Engineer: How does a small protein grip an exposed strand, whose backbone needs hydrogen bonds, while also covering the mix of greasy and charged side chains beside it? That is the problem posed by this site on indolepyruvate oxidoreductase subunit IorB from Methanobacteriales.

The target is: MSYNIYICGVGGQGIIKTSVIIGEAAMNQGLNVVMSEIHGMSQRGGSVSTELKIGDFNSSIIPEGNADMLLSFEPIETIRGLHKVNKDSKIVYNTHPIVPSSTNVAYPSVDSITNSLKENFNHVLPIDATKLAMEAGNILSLNMVLLGAVTADDKFPLSKDTVIDAMKNNLHKKFHDLNLKAIESGYKSIKG

The starting 64-residue minibinder is: VDSVEVEILSVRPGHYRARLRFRNRRGRSFVLYVEYNGPDIDYSSFLRALRDLAASLGFEFVPQ

Folding the sequences together gives this model.
Amino acid sequence: MSYNIYICGVGGQGIIKTSVIIGEAAMNQGLNVVMSEIHGMSQRGGSVSTELKIGDFNSSIIPEGNADMLLSFEPIETIRGLHKVNKDSKIVYNTHPIVPSSTNVAYPSVDSITNSLKENFNHVLPIDATKLAMEAGNILSLNMVLLGAVTADDKFPLSKDTVIDAMKNNLHKKFHDLNLKAIESGYKSIKG
Amino acid sequence: VDSVEVEILSVRPGHYRARLRFRNRRGRSFVLYVEYNGPDIDYSSFLRALRDLAASLGFEFVPQ
């Protein structure tokens, strides 16, 4: 049995670093982990998705509807991941949009995205991770806010402390206090 | 993690795939598969993307 996370967003949001930190945390807890990252349309700036499995698995692919969590760094990218979730999956997403620099593309309101998700899924957890990262000290830590929210899921097999240790092993010492605050704020936004 | 090994798995026009294996000094590892898709992606841009990805994680990658 594996814990399955589908992670989505756009390039530059720190998705790969977040995934590697989860991978190291799993390895340090003696759990198997595999991940598969897909870059669409271009090398940079487009949609990015990562499938991440922890525990016992036969492949790197999450079967349709079999994600335990959809973790989304960007609101409309959440919609692209819905084929991986079921009604009982946790859908954790950042509510701060990245509007394309082209003004020719309409971006739906985040409230409408949230309302649609809540109509169709049982565990919809919007987080203004960008705001929480700014409050921790740097907007670039939004990935660590979202990682903190992941560790608050009771089904997630990695402890918050193991994830924090993996963060410290993968980031320069000068960023440790900042990203510890970011992880803690994300955790607290879920646990209360 | 102490090291990363990169293996190119697929090179087709618009579809490139690699495997990154991360190891600790105790010999345990985990794998990241990366896939780059799109009509504008060629082999040289794929290799630059792999180099940039490795660098963002603190590793130097020298493609063959």

Analyst: Every structure and binding effect here is computed rather than measured. The binder's third strand initially pairs with the target's backbone from Met35 to Met41, while its helix meets target Ile16, Lys17 and Val20.

Engineer: What affinity change is expected from p.Tyr36Val, in that third strand?

Analyst: A decrease. Both side chains touch target His39, but valine probably offers the histidine less surface than a ring does. The starting design stays.

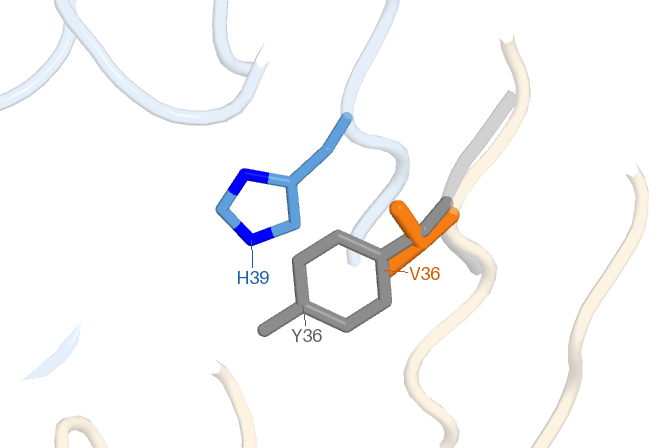
The p.Tyr36Val swap beside target His39, with the old side chain gray, the new one orange and target residues blue. Each close-up shows one of several predicted models, with close polar atoms joined by dashes; the text counts only contacts that most of the models share.

Engineer: Does p.Arg28Lys, in the same strand, compromise recognition?

Analyst: No, predicted recognition is essentially unaffected. Lysine keeps the positive charge and the contact with target Met27, and losing target Gly30 seems to matter little. The swap is not kept.

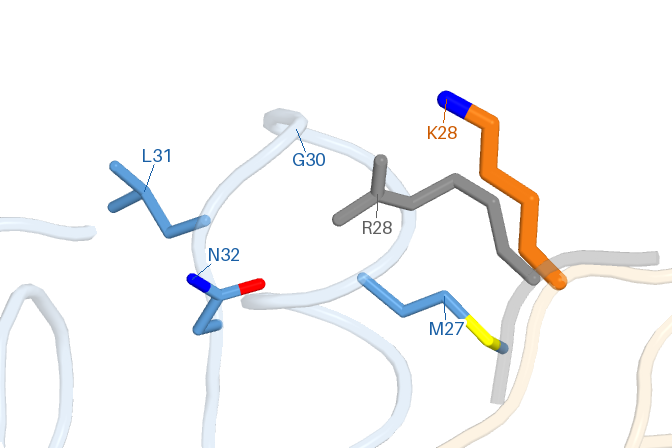
The p.Arg28Lys swap near target Met27 and Gly30.

Engineer: How would you classify p.Val1His, at the binder's N-terminus, together with p.Arg28Leu?

Analyst: Strongly detrimental to predicted affinity. Binder Val1 had a backbone hydrogen bond to target Glu24, and binder Arg28 lay against target Met27 and Gly30. The variant cannot be placed reliably, so contacts cannot explain the loss or assign blame. Both swaps are dropped.

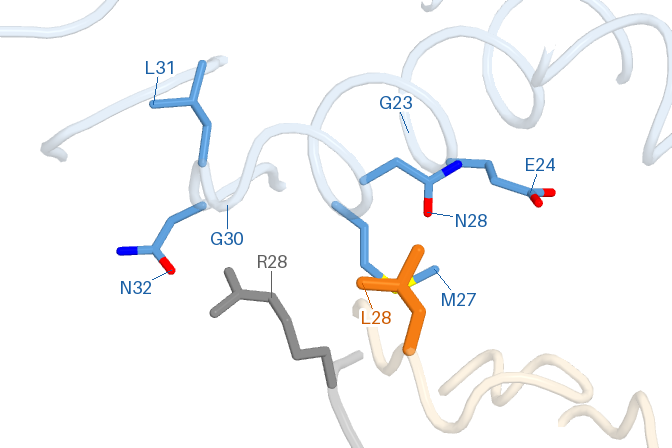
The p.Arg28Leu swap, overlaid on the earlier pose, near target Met27, Asn28 and Gly30.

Engineer: What change is expected from p.Val1Met?

Analyst: None to speak of. Methionine rests against target Glu24 and Met27, perhaps offsetting the lost backbone hydrogen bond to Glu24. Valine stays.

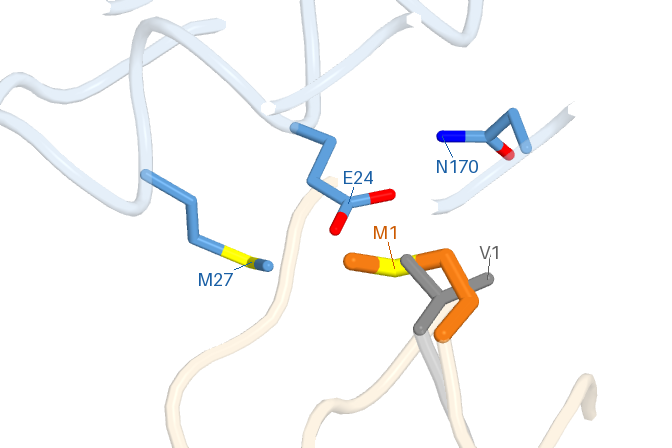
The p.Val1Met swap with target Glu24, Met27 and Asn170.

Engineer: Does p.Phe22Met, in the second strand, compromise recognition?

Analyst: No, modelled recognition is about the same. Phenylalanine leans on target Val20 while methionine only grazes it, suggesting that this contact contributes little. The starting design remains the best design so far.

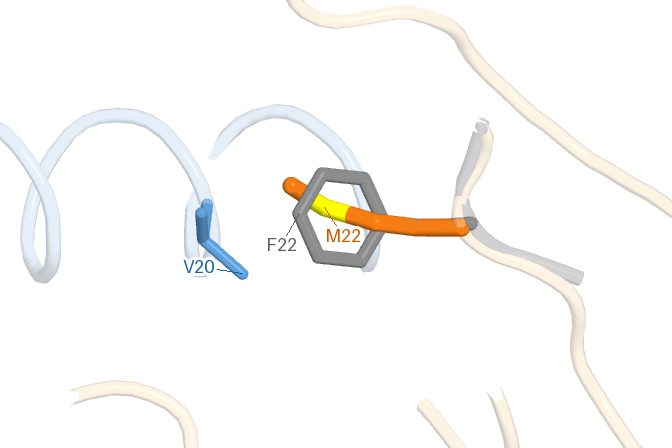
The p.Phe22Met swap beside target Val20.

Engineer: Is p.Leu53Glu, in the helix, enhancing, neutral or detrimental?

Analyst: Enhancing, by prediction. Glutamate keeps leucine's contact with target Ile16 but sits near the like charge of target Glu37, so local chemistry does not readily explain the gain. Binder Val1 gains contact with target Val20 and a backbone hydrogen bond to target Asn170, which may reflect a better seating. The swap is carried forward.

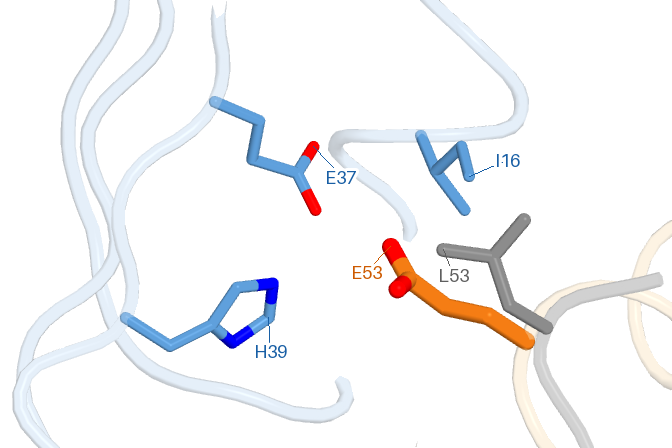
The p.Leu53Glu swap with target Ile16, Glu37 and His39.

Engineer: What is expected from p.Tyr36Leu with p.Glu53Arg?

Analyst: A decrease in predicted affinity. Binder Arg53 still touches target Ile16 and forms a salt bridge with target Glu37, while Leu36 retains target His39. However, binder Val1 trades target Val20 and Glu24 for Met27. That shift or the missing ring may outweigh the bridge, but this round cannot separate the swaps. Neither is kept.

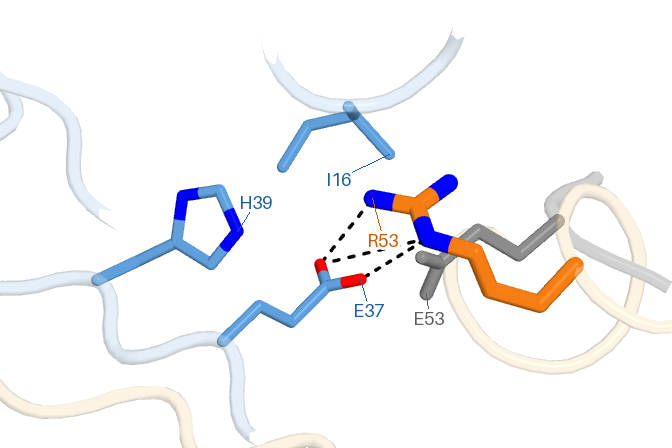
The p.Glu53Arg swap near target Ile16, Glu37 and His39, with the old binder overlaid on the new pose.

Engineer: Does p.Leu32Ala, in the third strand, with p.Phe61Trp, in a loop, compromise recognition?

Analyst: No, predicted recognition improves. Binder Leu32 touched target Ile16, Met35 and Ser36, whereas alanine reaches only Met35. Binder Val34 now meets target Glu37, though contacts of nearby residues with target Ser36 and Ile38 lapse. A smaller side chain may let the strands settle differently. Neither ring at binder position 61 touches the target consistently, but an indirect effect is possible. Both swaps enter the best design so far.

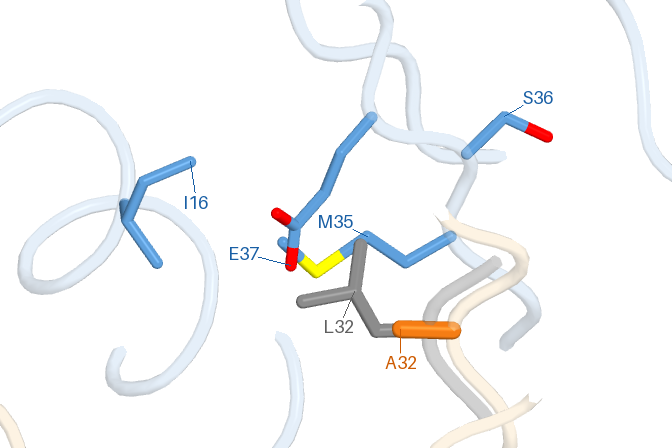
The p.Leu32Ala swap among target Ile16, Met35, Ser36 and Glu37.

Engineer: How would you classify p.Phe30Ile, also in the third strand?

Analyst: Strongly detrimental to computed affinity. The ring spans target Val20, Gly23 and Met27 on the helix and Val33 and Met35 on the strand. Isoleucine loses Val20 and Met35. It is hydrophobic too, but apparently too short to fill the space beside the glycine. Phenylalanine stays.

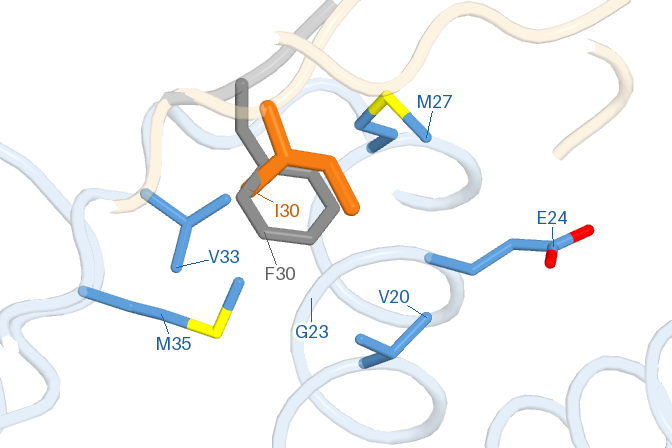
The p.Phe30Ile swap among target Val20, Gly23, Met27, Val33 and Met35.

Engineer: What affinity change is expected when p.Phe22Met accompanies p.Phe30Ile?

Analyst: A large decrease. Binder Ile30 does reach target Met35 here, and binder Met22 brushes it, but both positions lose target Val20, as does binder Val1. Flexible methionine does not seem to replace the missing aromatic coverage, and the pair is dropped.

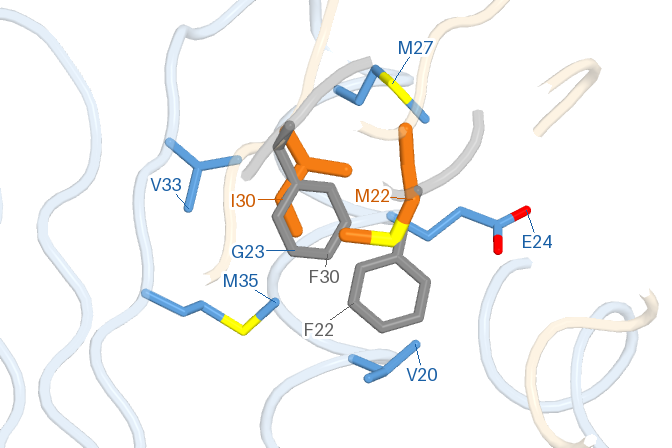
The p.Phe30Ile and p.Phe22Met swaps near target Val20, Gly23, Met27 and Met35.

Engineer: Does p.Val31Asp, in the pairing strand, compromise recognition?

Analyst: No, modelled recognition improves. Either residue hydrogen bonds to target Met35 backbone to backbone, which requires no particular side chain. Further along, binder Asn37 gains contact with target Met41, but the contacts do not show why aspartate helps. This becomes the best design so far.

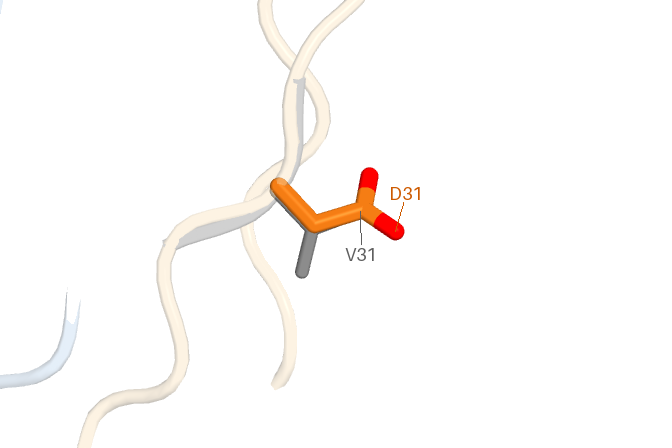
The p.Val31Asp swap, with no target residue close enough to be drawn.

Engineer: Is p.Ala32Leu enhancing, neutral or detrimental?

Analyst: Detrimental, by prediction. Leucine adds target Ser36 and Glu37 to alanine's contact with Met35, while binder Pro39 replaces Asn37 against target Met41. Extra bulk may disturb the strand's seating. Because binder Trp61 is unchanged, this round shows that alanine itself is favored, and it stays.

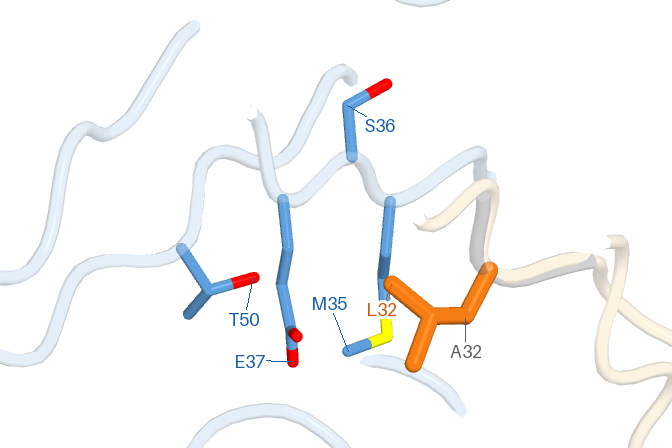
The p.Ala32Leu swap with target Met35, Ser36, Glu37 and Thr50.

Engineer: What affinity change is expected from p.Val1Thr?

Analyst: A large decrease. Threonine keeps target Glu24 but loses valine's contact with target Val20 and its backbone hydrogen bond to target Asn170. Binder Leu57 also leaves target Ile16. Threonine puts a hydroxyl where valine has a methyl, and methionine was tolerated earlier, so this spot seems to prefer a nonpolar side chain. Valine stays.

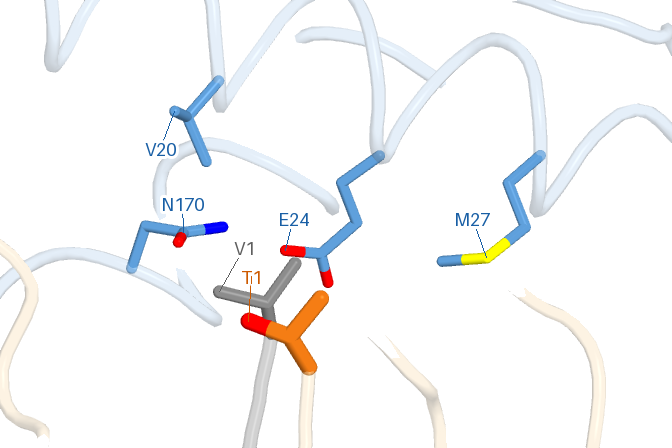
The p.Val1Thr swap with target Val20, Glu24, Met27 and Asn170.

Engineer: Does p.Tyr33Thr, midway along the pairing strand, compromise recognition?

Analyst: Yes, predicted recognition is compromised. The backbone hydrogen bonds to target Met35 and Glu37 persist, but the ring's contacts with target Val34 and Ser60 vanish. Threonine suits strands, yet probably lacks the reach. Tyrosine is retained.

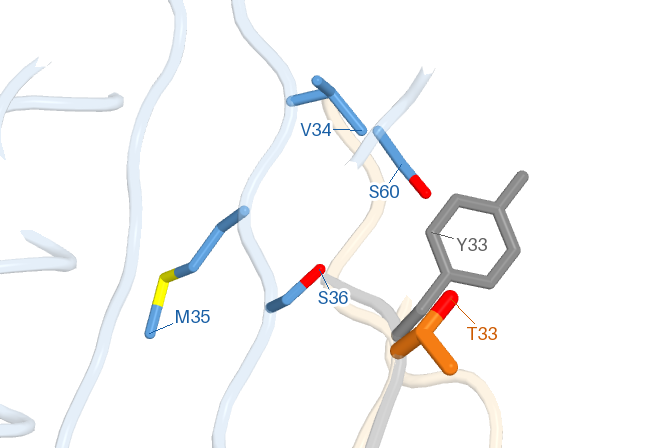
The p.Tyr33Thr swap near target Val34, Met35, Ser36 and Ser60.

Engineer: How would you classify p.Tyr33Val with p.Tyr36Asn?

Analyst: Strongly detrimental to modelled affinity. Binder Val33 keeps the backbone pairing but loses target Val34 and Ser60. Where binder Tyr36 rested on target His39, asparagine only skims His39 and Gly40, and binder Asn37 loses its backbone hydrogen bond to that histidine. Both missing rings plausibly contribute. Neither swap is kept.

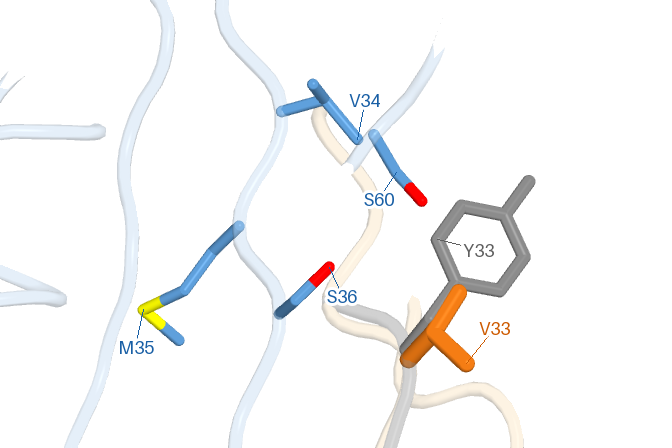
The p.Tyr33Val swap near target Val34, Met35, Ser36 and Ser60.

Engineer: What is expected from p.Tyr33Val with p.Leu57Phe, in the helix?

Analyst: A large decrease in predicted affinity. Valine again misses target Val34 and Ser60. Binder Phe57 keeps leucine's contacts with target Lys17 and Val20 but loses Ile16, and binder Val1 slips off target Val20. New backbone hydrogen bonds to target Lys17 and Met41 apparently do not compensate. The phenylalanine's own share is unknown, and both swaps are dropped.

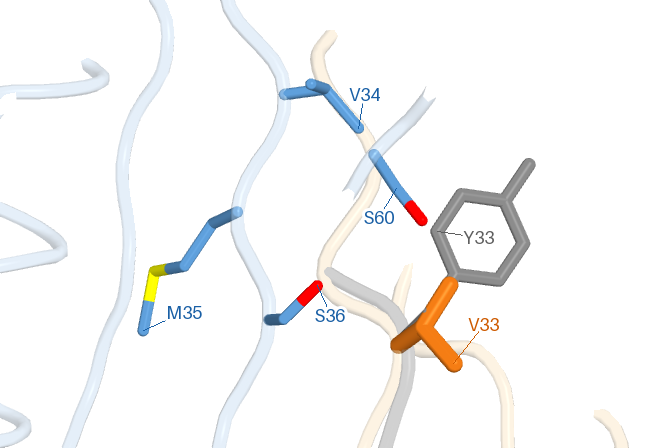
The p.Tyr33Val swap beside target Val34, Ser36 and Ser60.

Engineer: Which design is best overall?

Analyst: The one carrying p.Val31Asp, p.Leu32Ala, p.Leu53Glu and p.Phe61Trp. It is predicted to bind far better than the start, with a confidently modelled interface.

Its sequence is: VDSVEVEILSVRPGHYRARLRFRNRRGRSFDAYVEYNGPDIDYSSFLRALRDEAASLGFEWVPQ

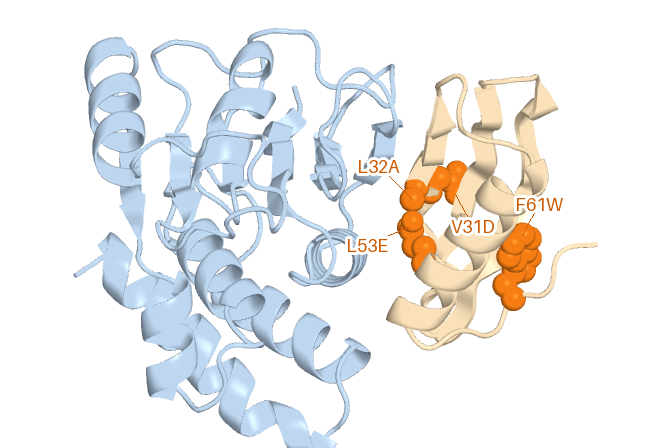
The whole final complex, with the target pale blue, the binder pale orange and side chains that differ from the start as orange spheres.

Engineer: So what does this target want from a binder?

Analyst: The predictions favor a strand that pairs with the backbone of target Met35, Glu37 and His39 and carries aromatic side chains. Binder Phe30 fills the hydrophobic patch between target Val20 and Met35, Tyr33 covers target Val34 and Ser60, and Tyr36 lies on target His39. Between those rings, position 32 does better with a small alanine. Nonpolar Val1 and Leu57 cover the target's helix, though Leu57 is never varied alone.

They also favor binder Asp31 and Glu53, for reasons the contacts leave unclear, while Trp61 has no demonstrated benefit of its own. Binder positions 22 and 28 tolerate methionine and lysine, respectively. The predictions argue against shrinking the rings on the pairing strand, restoring bulk at position 32, making position 1 polar, or assuming that an added salt bridge guarantees a better interface.